The target is a sesquiterpene synthase from lamiids, possibly a single domain of the enzyme.

Target sequence: MLDRLLILEVASIESEWLRVTLHKWLDDEYCPEDTNIEISKVAANSYYKSLVEGETDIGDILLKMASELESISYQDSFHGAFSSANAAVNLIIQRIGQL

Starting minibinder sequence: DDEEEESIEEKIRKFRERRERAYQNLKYIMKQQGSKNVEEKLKKLEELVEKEDKEVKARAKAQ

A model of the two together, with the target as the first chain:
């Protein structure tokens, strides 16, 4: 299906955008730390899967992303899984368009 | 115990304030999407906020 190939290409582009953008955002707005690399990778992968599945509900995207981010160790951070997912989804909304 | 210029409690408060502003935007958009089960999803999200707050406080005490 040609639509499937387009979906996969878009999902790849958008997830890579999120990985780069969220990593920079976390370093700039919270604190530079190596954990932000892993956070951005997990968040981007979660978003990729949501796009491939055709998920459009931002609440479901946020809940799934936060759940997946729970596996990361935040030992030296004053943020965590929810705040990371919250930031990621806000960046996604800003990218998608004006609301 | 040297006092830091910005206390850990102040850093946590600023973090929570920033998180709350971003979260209010997401709640608004969830309602505008006409999402099913918004109240149930909001309950789950509030539980995650509370869990994160507890974990952050525990990490701050461990320092």
């Amino acid at each position: 299906m040609l639509d499937r190939l387009l979906i996969l290409e878009v999902a790849s582009i958008e997830s890579e955008w999120l990985r780069v953008t969220l990593h920079k955002w976390l370093d700039d707005e919270y604190c530079p730390e190596d954990t932000n690399i892993e956070i951005s990778k997990v968040a981007a992968n979660s978003y990729y899967k949501s796009l491939v599945e055709g998920e459009t509900d931002i609440g479901d995207i946020l809940l799934k992303m936060a759940s997946e981010l729970e596996s990361i160790s935040y030992q030296d951070s004053f943020h965590g899984a929810f705040s990371s997912a919250n930031a990621a989804v806000n960046l996604i909304i800003q990218r998608i368009g004006q609301l | 115990d040297d006092e830091e210029e910005e206390s850990i409690e102040e850093k946590i408060r600023k973090f929570r304030e920033r998180r709350e502003r971003a979260y209010q935007n997401l709640k608004y958009i969830m309602k505008q999407q006409g999402s099913k089960n918004v109240e149930e999803k909001l309950k789950k999200l509030e539980e995650l906020v509370e869990k994160e707050d507890k974990e952050v406080k525990a990490r701050a005490k461990a320092q």

All structures described here were modeled, and every effect on binding is a prediction, not a measurement.

The first variant combined E10A, in the binder's first helix, with V49F, in its second. E10 had no steady contact with the target, while V49 lay against target F82. The pair was computed to be favorable, and the variant became the baseline, the design on which further substitutions were made and judged. A10 still made no steady contact, and F49 remained on F82. Elsewhere, binder A22 reached target N90, while binder L48 lost F82. A phenyl ring may cover the target's aromatic side chain better than valine does, and alanine generally suits helices, but the two contributions could not be separated.

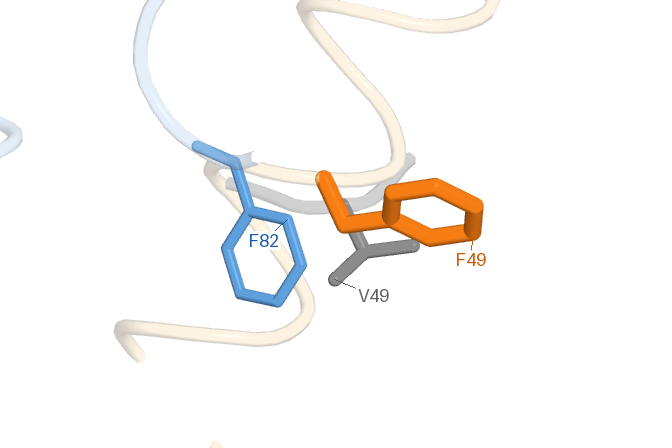
V49F beside target F82, with the old side chain in gray, the new one in orange and the target in blue. Throughout, dashed lines are the polar contacts of just the one model drawn; the discussion ignores those that don't recur across predictions.

Q33F altered the end of the first helix, where the glutamine rested on target I58 and hydrogen-bonded to its backbone. Predicted affinity fell sharply. F33 found no steady partner, and several contacts shifted elsewhere. A phenyl ring cannot replace an amide's hydrogen bond, and here it apparently offered no packing in return.

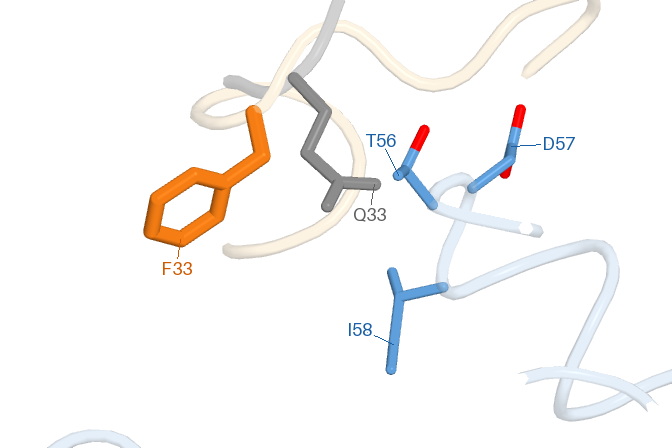
Q33F with target T56, D57 and I58.

In the middle of the first helix, A22I enlarged a small side chain that touched target N90. The score was essentially unchanged, so the baseline kept its alanine. I22 reached target N86 as well as N90, and binder R18 settled against target W25, but these added contacts brought no computed benefit.

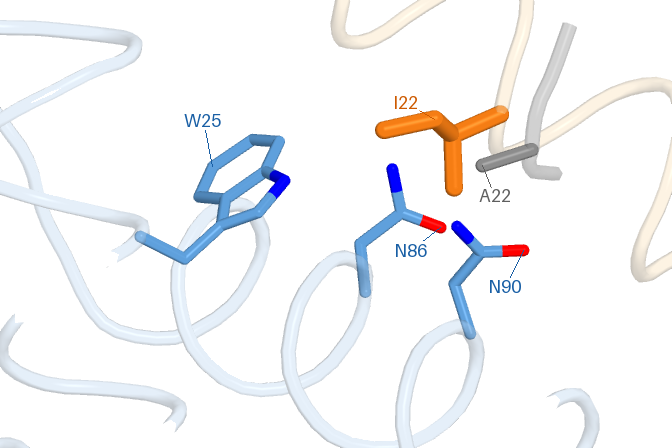
A22I with target W25, N86 and N90.

The next variant paired E52K with V56A in the second helix. E52 lay against target H79 and G80 and formed hydrogen bonds to the backbone of G80, F82 and S83, and to the S83 side chain. V56 rested on target F78 and H79. The combination was computed to be strongly unfavorable, and the model could no longer place the binder reliably. Target G80 through S83 span the passage from a loop into a helix, where exposed backbone NH groups often welcome a carboxylate. Lysine would be a poor partner for them, although the smaller side chain at 56 may also have contributed.

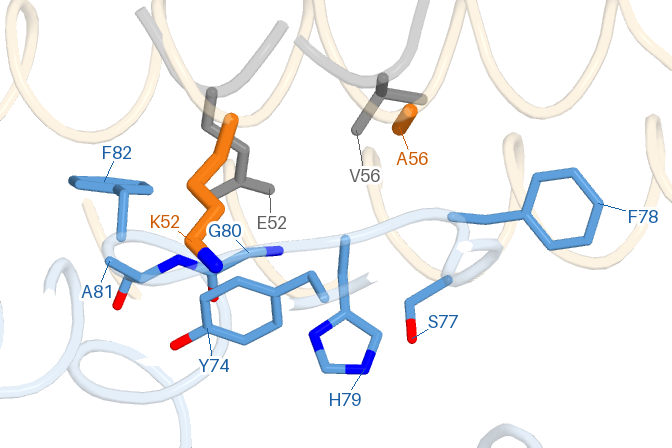
E52K and V56A, superimposed on the baseline pose, with target Y74, S77, F78, H79, G80, A81 and F82.

N37G removed a side chain from the loop joining the binder's helices, at a position with no steady target contact. Predicted affinity held level, and the substitution was not retained. G37 also stayed clear of the target. Some contacts along the first helix rearranged, but the loop itself seemed to tolerate glycine.

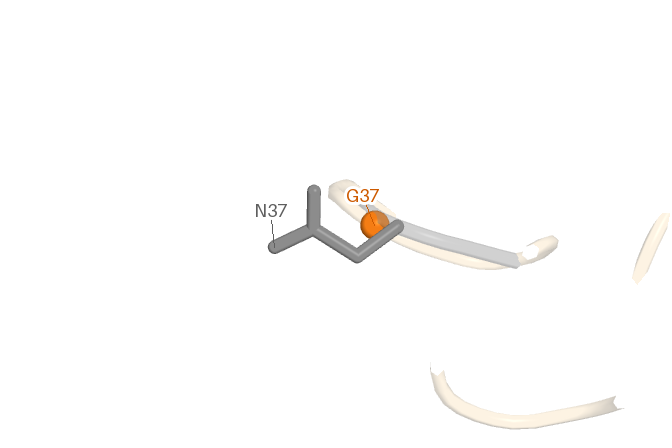
N37G, with no target residue near enough to be drawn.

L26F placed an aromatic ring in the first helix, where leucine had packed against target I58 and L62. This variant was inferior by the score. F26 kept both partners and added target G59 and V89, so a loss of contacts did not explain the result. The rigid ring may have been too bulky for this hydrophobic patch: touching more residues need not mean fitting them better.

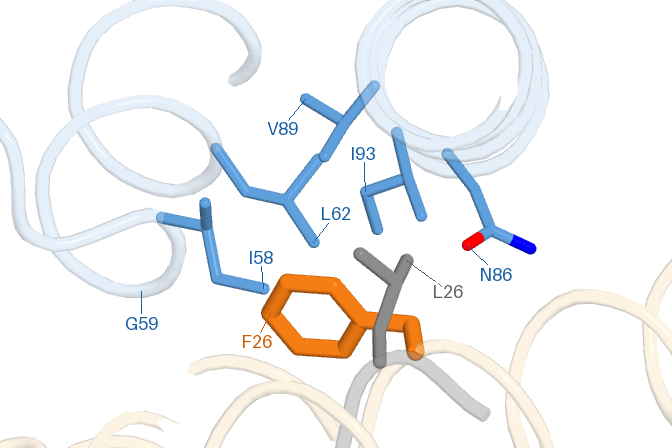
L26F with target I58, G59, L62, N86, V89 and I93.

V56I added one carbon to the side chain lying on target F78 and H79. Predicted affinity fell. I56 retained both partners, but binder E52 lost its packing against H79, and binder R19 its hydrogen bond to target S83. The longer side chain may have nudged the binder away from its preferred seat on this loop.

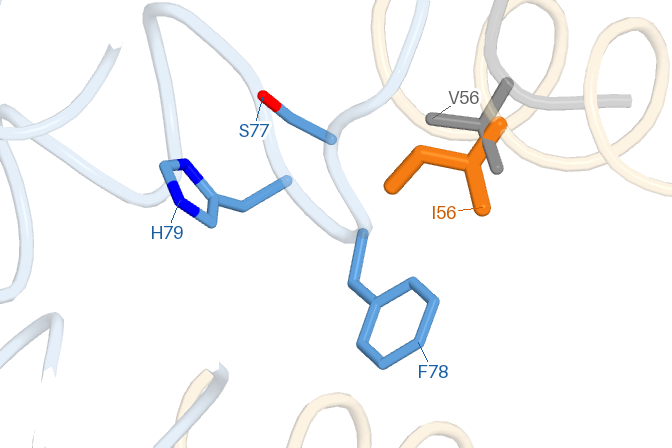
V56I with target S77, F78 and H79.

E52M changed only the glutamate that hydrogen-bonded to target G80, F82 and S83. The substitution was computed to be highly unfavorable, and no dependable binding arrangement emerged. Methionine has a similar reach but lacks the carboxylate. Since V56 was intact, changing position 52 alone was enough to disrupt the modeled complex, probably through the loss of those hydrogen bonds.

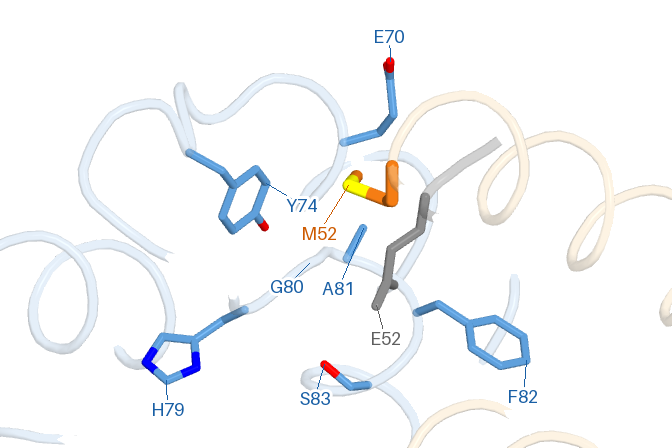
E52M with target E70, Y74, H79, G80, A81, F82 and S83.

Early in the first helix, I12H replaced an aliphatic residue that touched target F78. The variant scored about as well as the baseline, which stayed in place. H12 kept F78 and also reached target Y30. This edge of the interface appeared to accept a polar ring as readily as a branched hydrocarbon.

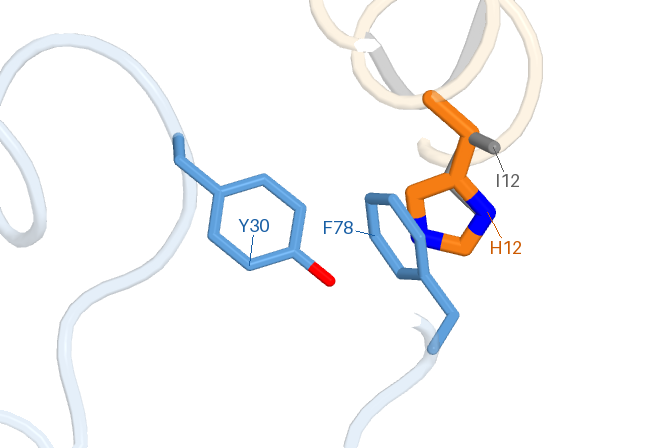
I12H with target Y30 and F78.

E52I put a branched hydrophobic residue in place of the glutamate bonded to target G80, F82 and S83. Predicted affinity dropped steeply, and the binder's position was again uncertain. Lysine, methionine and isoleucine differ in charge and shape, yet none can accept hydrogen bonds as a carboxylate does. That shared deficiency was the simplest explanation for all three results.

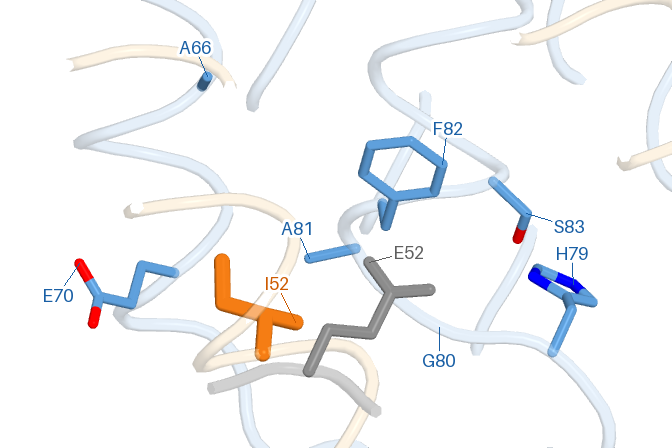
E52I with target A66, E70, H79, G80, A81, F82 and S83.

K41M and R59D were introduced together near opposite ends of the second helix. K41 formed salt bridges with target D57 and D60 and touched L63. R59 lay along target Y74 and Q75 and hydrogen-bonded to the backbone of S77 and H79. By the score the variant was far inferior, and it yielded no trustworthy model of the complex. Methionine cannot pair with acidic residues, while aspartate is short and cannot donate hydrogen bonds to backbone carbonyls as arginine does. Either loss, or both, could have been responsible.

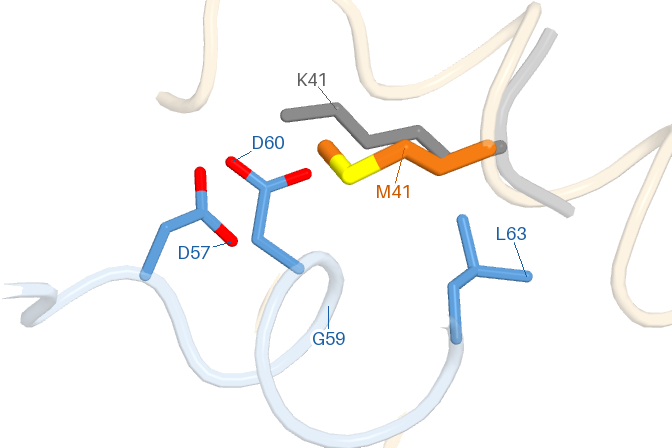
K41M with target D57, G59, D60 and L63.

I8V shortened a residue near the start of the first helix that only grazed target F78. The change was computed to be neutral and was set aside. V8 did pack against F78, suggesting that either branched side chain could serve at this peripheral position.

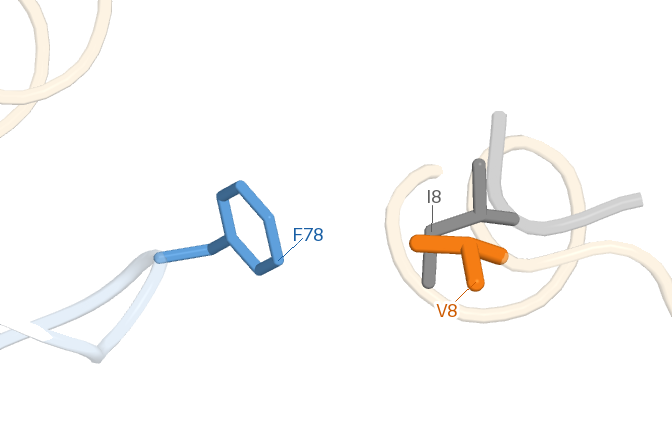
I8V with target F78.

L26I exchanged the leucine on target I58 and L62 for its isomer. Predicted affinity rose, and this variant became the baseline. I26 kept L62, gave up I58 and gained target N86 and V89, while binder I29 took up the contact with I58. Branching closer to the backbone probably fitted the patch better without adding volume. Together with the phenylalanine result, this suggested that shape mattered more here than bulk.

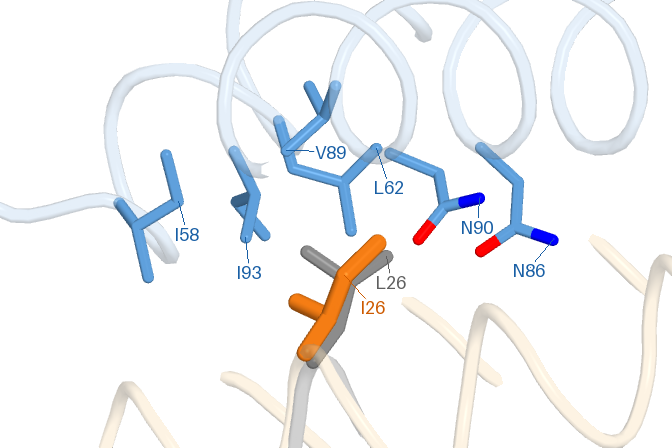
L26I with target I58, L62, N86, V89, N90 and I93.

A22I was then made in the baseline carrying I26, where the alanine still touched target N90. This time it was computed to be favorable, and it was carried forward. I22 contacted N86 and N90 as before, but now also reached target W25. Binder K11 and F15 gained target F78, although F15 lost W25, H79 and S83. Positions 22 and 26 lie one helical turn apart, so I26 may have allowed I22 to sit against the tryptophan. A substitution that is neutral in one sequence can thus be worth repeating after a neighbor changes.

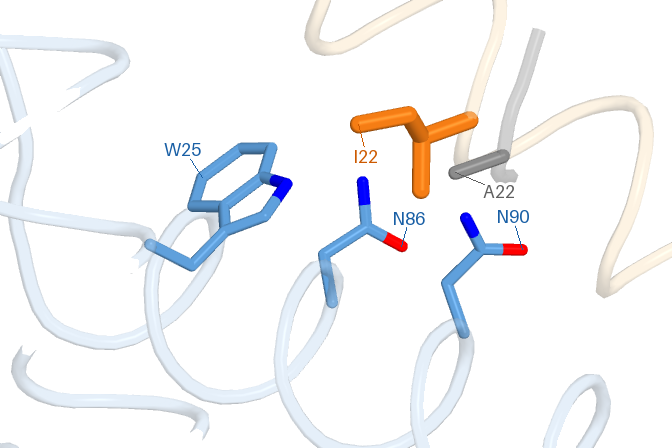
A22I in the I26 background, with target W25, N86 and N90.

Another variant joined F15L and R19Q in the first helix. F15 packed against target Y30 and F78. R19 lay on target F82 and S83, and its backbone hydrogen-bonded to N86. Predicted affinity barely moved, and the baseline stood. L15 kept both aromatic partners, and Q19 left F82 but formed new hydrogen bonds with Y30 and N86. Binder R18 and N25 lost their hydrogen bonds to target E29 and N90, respectively, so gains and losses may have canceled.

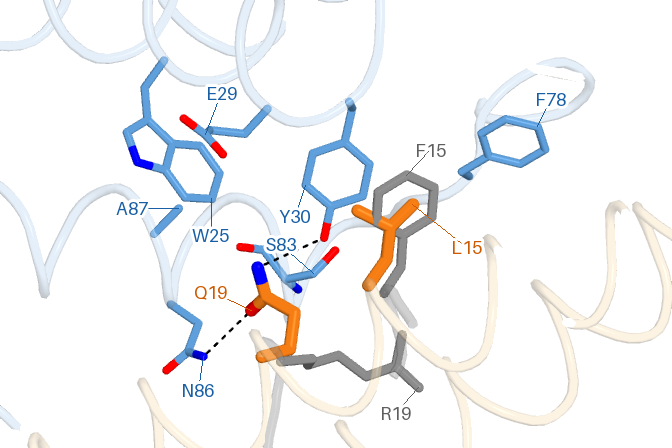
F15L and R19Q with target W25, E29, Y30, F78, S83, N86 and A87.

Y23Q replaced a first-helix tyrosine that packed against target F82. The variant proved markedly inferior by the score. Q23 still touched F82, and the other changes were minor, so the contacts alone did not account for so large an effect. A flexible amide probably covered the phenyl ring less well than tyrosine did, and the tyrosine may also have supported the binder's own fold.

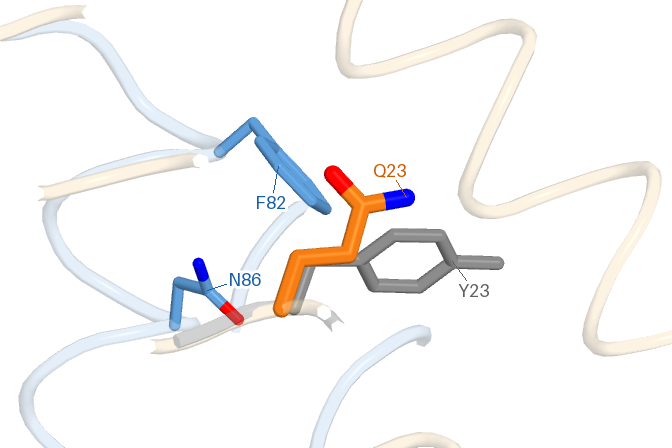
Y23Q with target F82 and N86.

The best design overall carried E10A, A22I, L26I and V49F. It was computed to be far superior to the starting binder, and its interface was modeled with confidence.

Final sequence: DDEEEESIEAKIRKFRERRERIYQNIKYIMKQQGSKNVEEKLKKLEELFEKEDKEVKARAKAQ

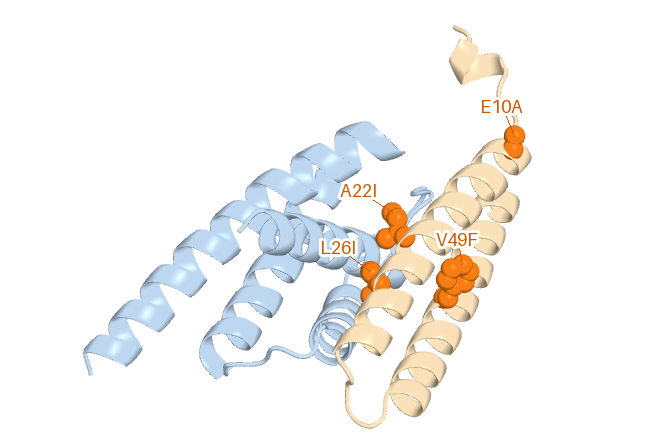
The final complex, with the target in pale blue, the binder in pale orange and the side chains that differ from the start as orange spheres.

The predictions favor a binder that combines precise polar anchors with well-fitted hydrophobic packing. The clearest requirement is glutamate at 52, directed at the target backbone from G80 to S83. Glutamine at 33 suits the backbone near target I58. Lysine at 41, facing target D57 and D60, and arginine at 59, facing the loop from Y74 to H79, are also worth preserving, although they were tested only together.

Around target F82, the models favor tyrosine at 23 and accommodate phenylalanine at 49, whose benefit was seen only alongside A10. Isoleucine is preferred at 26, against target L62 and V89, and with it isoleucine at 22, against W25, N86 and N90. Valine suits 56, beside target F78. Positions 8, 12 and 37, and the pair at 15 and 19, appear more permissive. The changes to avoid are those that remove the polar anchors, trade the ring at 23 for an amide, or add bulk at 26 or 56.